Researcher: How does a small protein grip a site that mixes acidic side chains, aromatic rings and exposed backbone, when every polar group it buries must give up water? The target is a CPXCG motif-containing cysteine-rich protein from Photobacterium, possibly just one domain of it.

The target sequence is MSKTLRPRWLTCTVCDSSQIEVTTELGNDEWLYDGDIAKCLDCCATGFIETDGVDAWFEADEEQKNAQLH

The starting minibinder, 77 residues long, is PPNLSPKAQKLIRNLRKLAKNKGWEEAERVAAALERESDSEEVERVAMMAMISIAAKNGYEAKVDEDGNAAGKAPPG

This is the structural model for those sequences.
């Protein structure tokens, strides 16, 4: 069963907001998982959580990155 | 490699990310060795164990779920 979280330590790469909502089955406020669905609640950019097994960050979908340029 | 399971490939890719992001050469060496294997279950197990042990040697906590999905937390500083 998935749940939604607002970890506040993430940053939207499109608009720099900390208002990132994450949808995760196993994650919590401390640990998120690679591929967890994410979206920015301010600019509505969609993306996911990327990790290397140690750190985690928001990664916007490719379409959102291109739109950011303009 | 195309013969390894998606989980095994994901874990190898994650070791390569750690090598790049943290400069941990042992992670790169393990990833290279595992790419040459064909037993996906063994690769998955060894890759997960290597992630945890290499991170611990460097003072970091690492976490991965049973499906091979790496976890992560706030970057330091």
């Amino acid at each position: 069963m998935s749940k939604t979280l607002r970890p506040r330590w993430l940053t939207c790469t499109v608009c720099d907001s900390s208002q990132i909502e994450v949808t995760t089955e196993l994650g919590n406020d401390e640990w998120l998982y690679d591929g967890d669905i994410a979206k920015c609640l301010d600019c509505c950019a969609t993306g996911f959580i990327e990790t290397d097994g140690v750190d985690a960050w928001f990664e916007a979908d490719e379409e959102q990155k291109n739109a950011q340029l303009h | 490699p195309p013969n390894l399971s998606p989980k095994a490939q994901k874990l190898i890719r994650n070791l390569r990310k750690l090598a790049k992001n943290k400069g941990w050469e042992e992670a790169e060496r393990v990833a290279a060795a595992l790419e040459r294997e064909s037993d996906s279950e063994e690769v998955e197990r060894v890759a997960m164990m290597a992630m945890i042990s290499i991170a611990a040697k460097n003072g970091y906590e690492a976490k991965v779920d049973e499906d091979g999905n790496a976890a992560g937390k706030a970057p330091p500083g």

Modeller: The structures and binding outcomes here are in silico predictions, with nothing measured. The binder's first helix faces target Asp34, Glu50, Asp52 and Asp55. Its long C-terminal loop lies against target Trp31 and Tyr33 and makes backbone hydrogen bonds with the site. Each variant is compared with the incumbent, the best design so far.

Researcher: Is E61I bad news for binding?

Modeller: Yes, predicted binding suffers badly. Binder Glu61, in the loop, rests against target Trp31. With isoleucine, no reliable pose emerges, so a greasier, branched side chain seems a poor replacement despite the neighbouring ring.

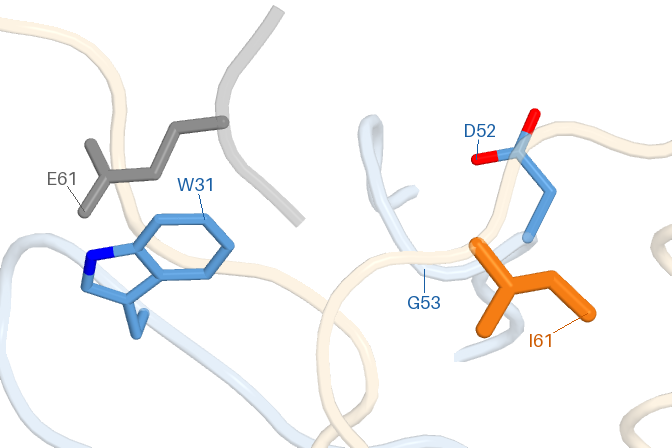
E61I overlaid on the earlier pose, with the old side chain gray, the new one orange, and target Trp31, Asp52 and Gly53 blue. In every panel, a dashed line is a polar contact in that particular model; the text counts only contacts that most of the models share.

Researcher: True or false: with N14Y, the binder no longer binds as well as the incumbent.

Modeller: True, it is predicted to bind far less well. Binder Asn14, in the first helix, touches target Asp52 and hydrogen-bonds to its backbone. In this sequence, tyrosine leaves the placement uncertain, with no new contacts to interpret.

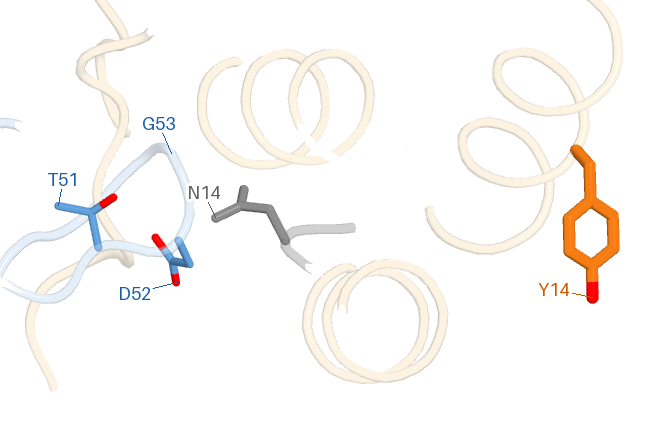
N14Y overlaid on the earlier pose, near target Thr51, Asp52 and Gly53.

Researcher: Assess whether A62N damages binding.

Modeller: It does; computed binding falls. Binder Ala62, in the loop, only grazes target Trp31, Gly53 and Val54. Asparagine gives no dependable pose, perhaps because its amide needs more room.

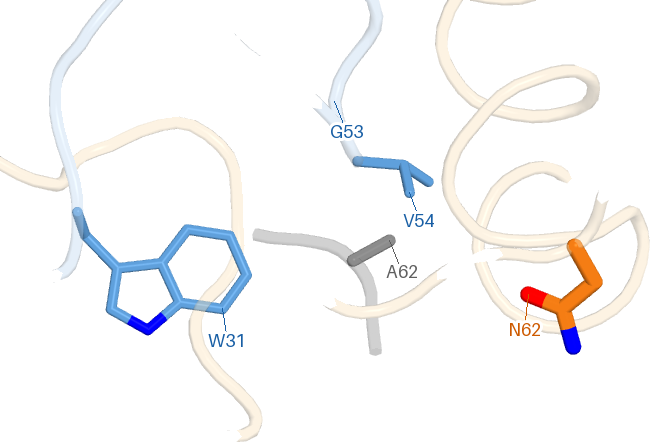
A62N overlaid on the earlier pose, near target Trp31, Gly53 and Val54.

Researcher: True or false: A62S makes it a weaker binder.

Modeller: False; predicted binding barely shifts. Serine adds a hydrogen bond to the backbone of target Gly53. A small hydroxyl apparently fits, but may only repay the cost of shedding water. Ala62 stays.

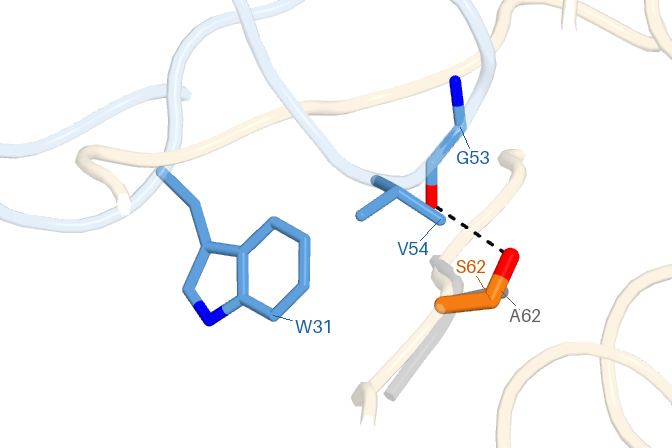
A62S beside target Trp31, Gly53 and Val54.

Researcher: Would it bind better or worse after K73W?

Modeller: Much worse, by prediction. Binder Lys73, in the loop, lies against target Trp31, forms a salt bridge with Glu30, and pairs its backbone with Val54 and Ala56. Tryptophan cannot supply that charge, and the complex has no convincing arrangement.

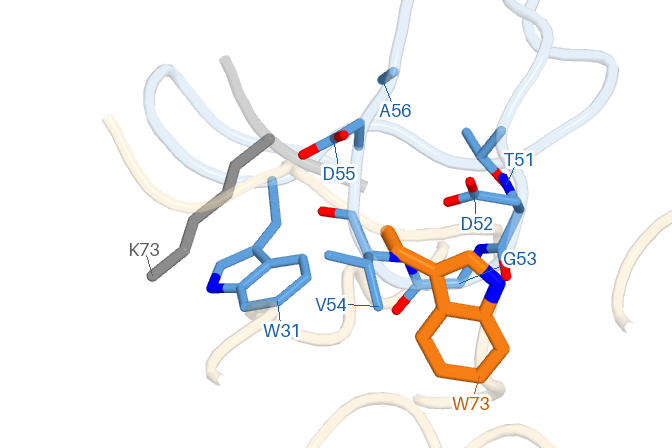
K73W overlaid on the earlier pose, near target Trp31, Val54 and Ala56.

Researcher: Does D65A/P76Y spell trouble?

Modeller: Yes, expected binding drops sharply. In the binder's loop, Asp65 contacts target Leu26 and Tyr33, while Pro76 brushes Asp55. The variant has no trustworthy pose, and either substitution could be responsible.

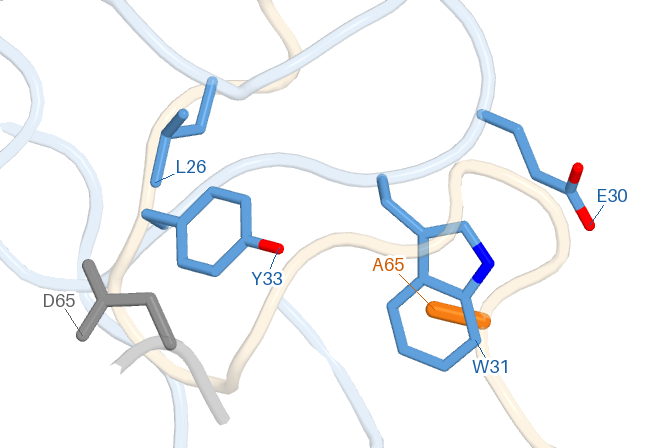
D65A overlaid on the earlier pose, near target Leu26, Trp31 and Tyr33.

Researcher: True or false: with E61W, binding falls short of the incumbent's.

Modeller: True, far short in the prediction. Glutamate's contact with target Trp31 gives way to an unresolved pose, as with isoleucine. Both results suggest that this position prefers a flexible, polar side chain.

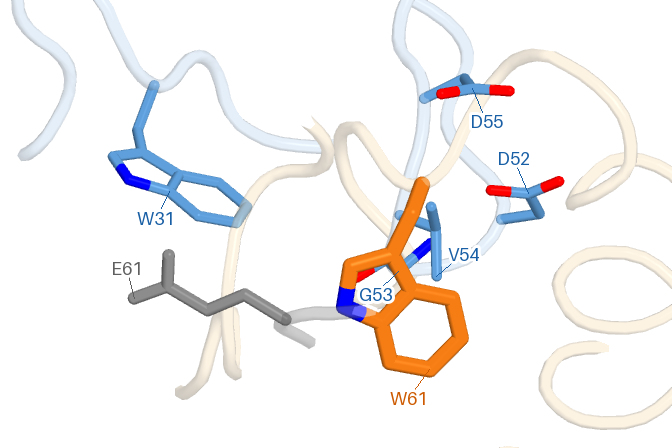
E61W overlaid on the earlier pose, near target Trp31, Gly53 and Val54.

Researcher: Assess whether P1S/M49E harms binding.

Modeller: It doesn't; predicted binding improves greatly, and this becomes the incumbent. Neither position, at the binder's N-terminus and in its third helix, touches the target steadily before or after. Binder Lys17 gains packing against target Glu50, while binder Ala71 loses a backbone bond to Val54. These shifts don't explain the gain, and neither substitution can be credited alone.

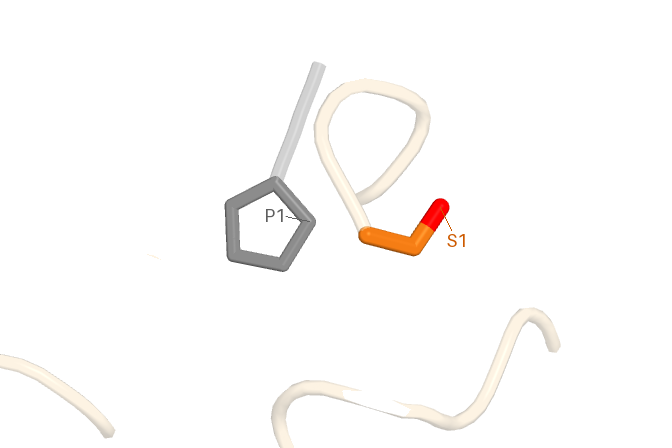
P1S, with the old binder overlaid on the new pose and no target residue close enough to draw.

Researcher: True or false: K17R/P75D weakens the binder.

Modeller: True, it is modelled as much weaker. Binder Lys17, in the first helix, forms salt bridges with target Asp34 and Glu50, and loop residue Pro75 rests on target Asp55. The variant settles into no clear pose. Arginine keeps the charge and the new aspartate might repel Asp55, but their effects can't be separated.

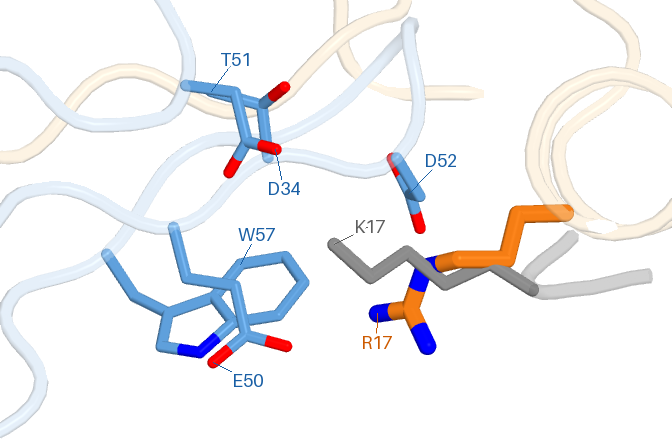
K17R overlaid on the earlier pose, near target Asp34, Glu50 and Asp52.

Researcher: Better or worse after A70Q?

Modeller: Far worse, the prediction says. Binder Ala70, in the loop, makes backbone hydrogen bonds to target Asp34 and Thr51; glutamine keeps only the former. Binder Lys10 gains a salt bridge to Asp34, but Lys17 loses its own, and Asn14 loses its bond to target Asp52. The longer side chain may disturb the neighbouring helix.

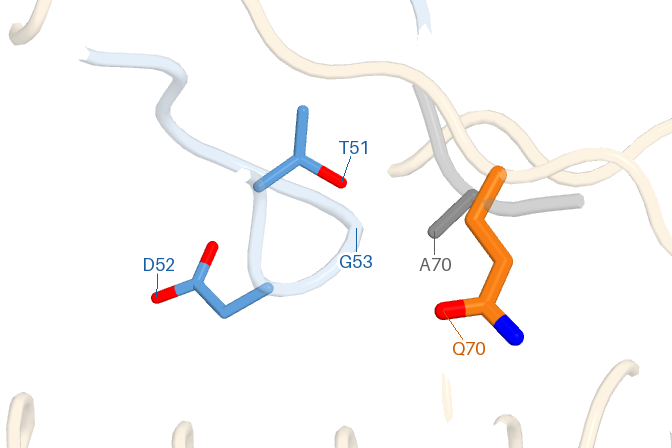
A70Q beside target Thr51, Asp52 and Gly53.

Researcher: Is P75I bad news?

Modeller: Yes, computed binding suffers. Isoleucine touches target Asp55 just as proline does, and binder Ala71 even regains its backbone bond to target Val54. The contacts don't account for the decline; proline's rigidity may help the loop.

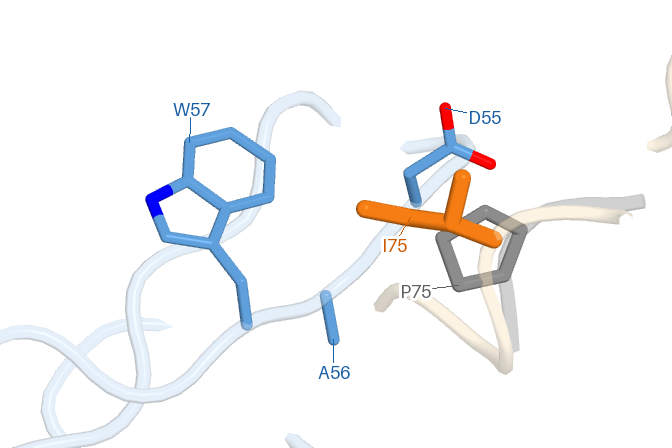
P75I beside target Asp55, Ala56 and Trp57.

Researcher: True or false: with A71L, it no longer matches the incumbent.

Modeller: False; it is expected to bind about as well. Binder Ala71, in the loop, sits against target Trp31 and Tyr33. Leucine keeps those contacts, reaches Leu32 and restores the backbone bond to Val54. There seems to be room here but little reward, so alanine stays.

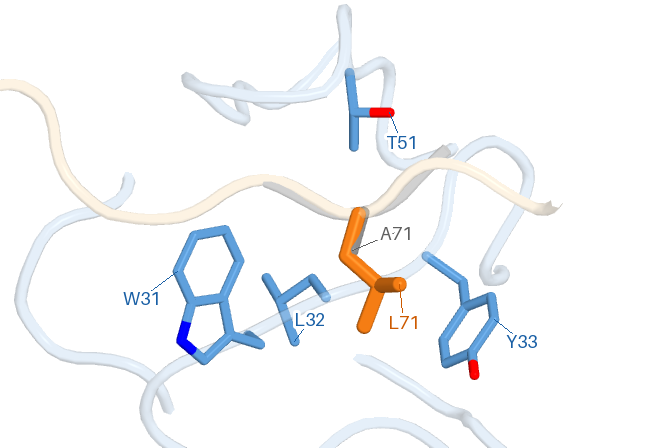
A71L beside target Trp31, Leu32 and Tyr33.

Researcher: Assess whether N14Y damages binding in the P1S/M49E background.

Modeller: It doesn't; predicted binding improves greatly, making this the incumbent. Tyrosine gives up asparagine's bond to the target Asp52 backbone, but lies against both Asp52 and Asp34 and hydrogen-bonds to Asp34. Binder Trp24 now meets target Val54, and binder Ala71 and Gly72 bond to target Thr51, although binder Lys17 loses several contacts, including its Asp34 bridge.

The ring's reach and hydroxyl plausibly suit this acidic patch. Yet the same substitution fares badly in the starting sequence, so its benefit depends on the background, for reasons the contacts leave open.

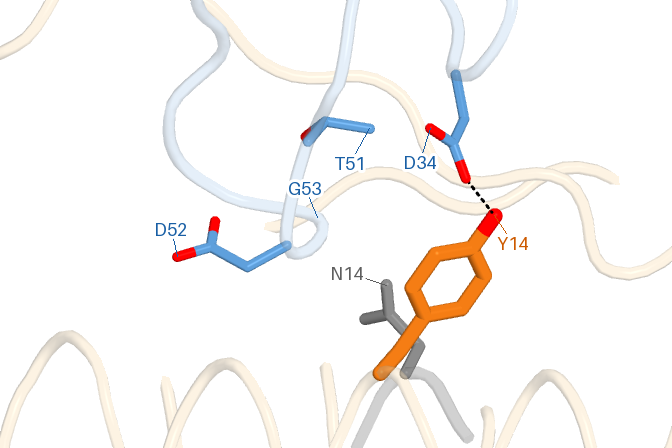
N14Y beside target Asp34, Thr51, Asp52 and Gly53.

Researcher: True or false: K63E/A74L makes it a weaker binder.

Modeller: True, much weaker as modelled. In the binder's loop, Glu63 keeps lysine's contacts with target Trp31 and Gly53 and adds a hydrogen bond to Tyr33. Leu74 touches target Trp9, as alanine does. However, binder Ala71 and Gly72 lose their bonds to target Thr51. Reversing a charge near an acidic surface may be costly, though leucine could also be responsible.

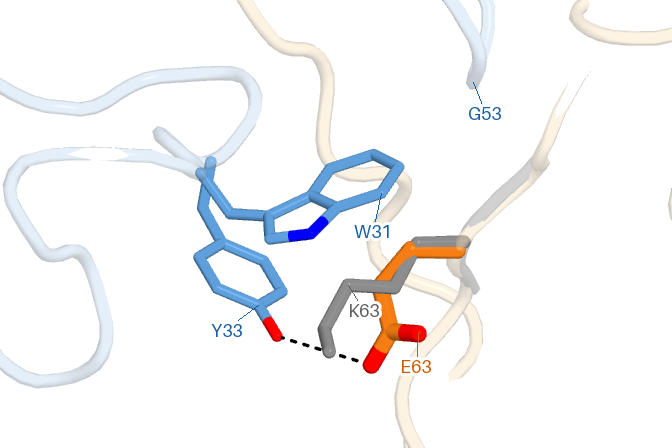
K63E beside target Trp31, Tyr33 and Gly53.

Researcher: Would M51L/A70V bind better or worse?

Modeller: Much worse, according to the prediction. Binder Met51, in the third helix, skims target Asp52 and Gly53, whereas leucine makes no lasting contact. Binder Val70 adds packing on Gly53. Despite gains elsewhere, backbone bonds from binder Lys63 to target Gly53 and from binder Lys73 to target Ala56 disappear. Valine may displace the loop, but it isn't tested alone.

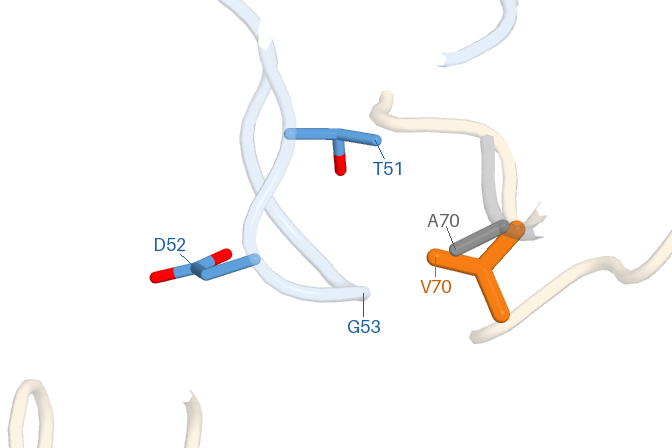
A70V beside target Thr51, Asp52 and Gly53.

Researcher: Is A70Y bad for binding?

Modeller: Yes, predicted binding falls a long way. Tyrosine keeps the backbone bond to target Asp34 and presses against Gly53, while binder Trp24 loses target Val54. Together with glutamine's result, this suggests that position 70 needs to be small.

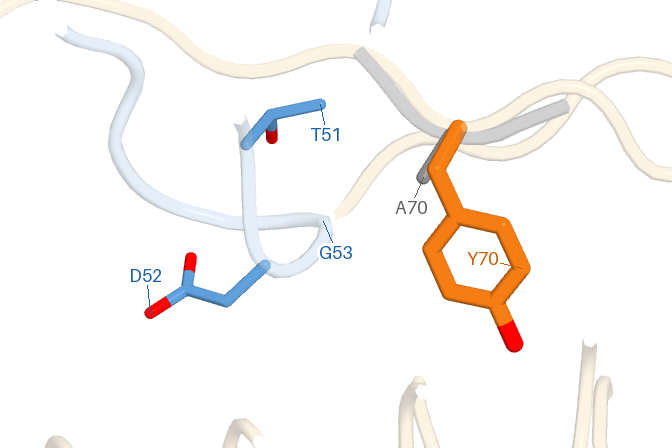
A70Y beside target Thr51, Asp52 and Gly53.

Researcher: True or false: with M51Y/K73W, it binds less well than the incumbent.

Modeller: True, it is expected to bind less well. Binder Tyr51 packs against target Gly53 and hydrogen-bonds to its backbone. Binder Trp73 keeps target Trp31 and Val54, but loses the Glu30 salt bridge and the Ala56 backbone bond. Those losses may outweigh the gains, though the effects are entangled.

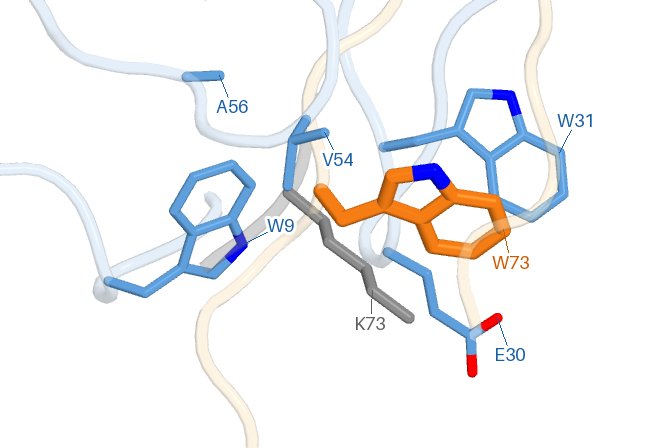
K73W beside target Glu30, Trp31, Val54 and Ala56.

Researcher: Assess whether K73Y damages binding.

Modeller: It does; computed binding suffers heavily. Tyrosine packs against target Trp31 and Val54, but also forfeits the Glu30 bridge and the Ala56 bond. Binder Tyr14, Trp24 and Glu61 lose packing too. Lysine probably suits this spot because its hydrocarbon stem covers the target's ring while its charged tip reaches the acid.

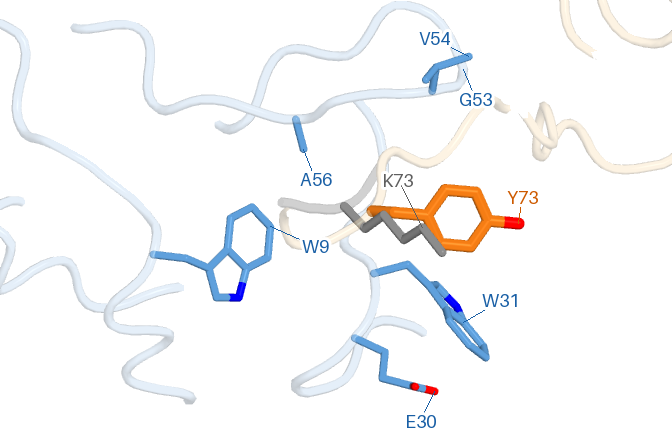
K73Y beside target Glu30, Trp31, Val54 and Ala56.

Researcher: True or false: Y14G/A70R makes it a weaker binder.

Modeller: True, it is predicted to be weaker. Binder Gly14 gives up tyrosine's hold on target Asp34 and scarcely reaches Asp52. Binder Arg70 contacts both acids, forms a salt bridge with Asp34 and bonds to the target Thr51 backbone. Arginine may partly fill the space tyrosine vacates, but the pair doesn't make up the loss.

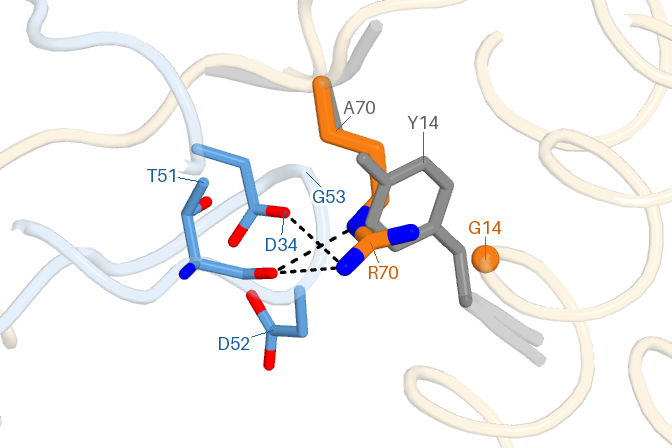
Y14G/A70R beside target Asp34, Thr51, Asp52 and Gly53.

Researcher: Which design is best overall?

Modeller: The one carrying P1S/N14Y/M49E, which has a confidently modelled interface and far better predicted binding than the start.

Its sequence is SPNLSPKAQKLIRYLRKLAKNKGWEEAERVAAALERESDSEEVERVAMEAMISIAAKNGYEAKVDEDGNAAGKAPPG

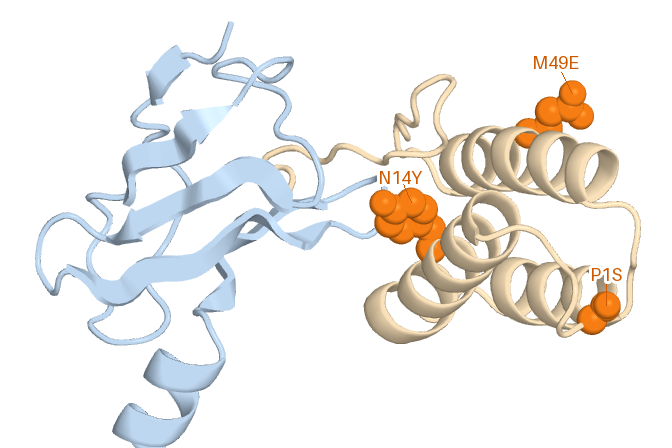
The whole final complex, with the target pale blue, the binder pale orange, and side chains that differ from the start as orange spheres.

Researcher: So what does this target want from a binder?

Modeller: The predictions favor a helix that meets the target's acids with hydrogen-bond donors and positive charges: Tyr14 at Asp34, Lys17 at Glu50, Asn21 at Asp52 and Lys22 at Asp55. Tyr14 helps only in the background with Ser1 and Glu49, which lie off the interface. Binder Leu18, Trp24 and Tyr60 supply nonpolar cover for target Val54.

They also favor a loop whose backbone pairs with the target through binder Lys63 and residues 70 to 73. That loop does best with alanine at 70, alanine or serine at 62, proline at 75, and Glu61 and Lys73 against target Trp31, with the lysine reaching target Glu30. Position 71 accepts alanine or leucine.

The things to avoid are hydrophobic replacements at 61, bulk at 70 and aromatic rings at 73. Extra contacts alone often bring no predicted gain here, particularly when they come at the expense of existing backbone bonds or salt bridges.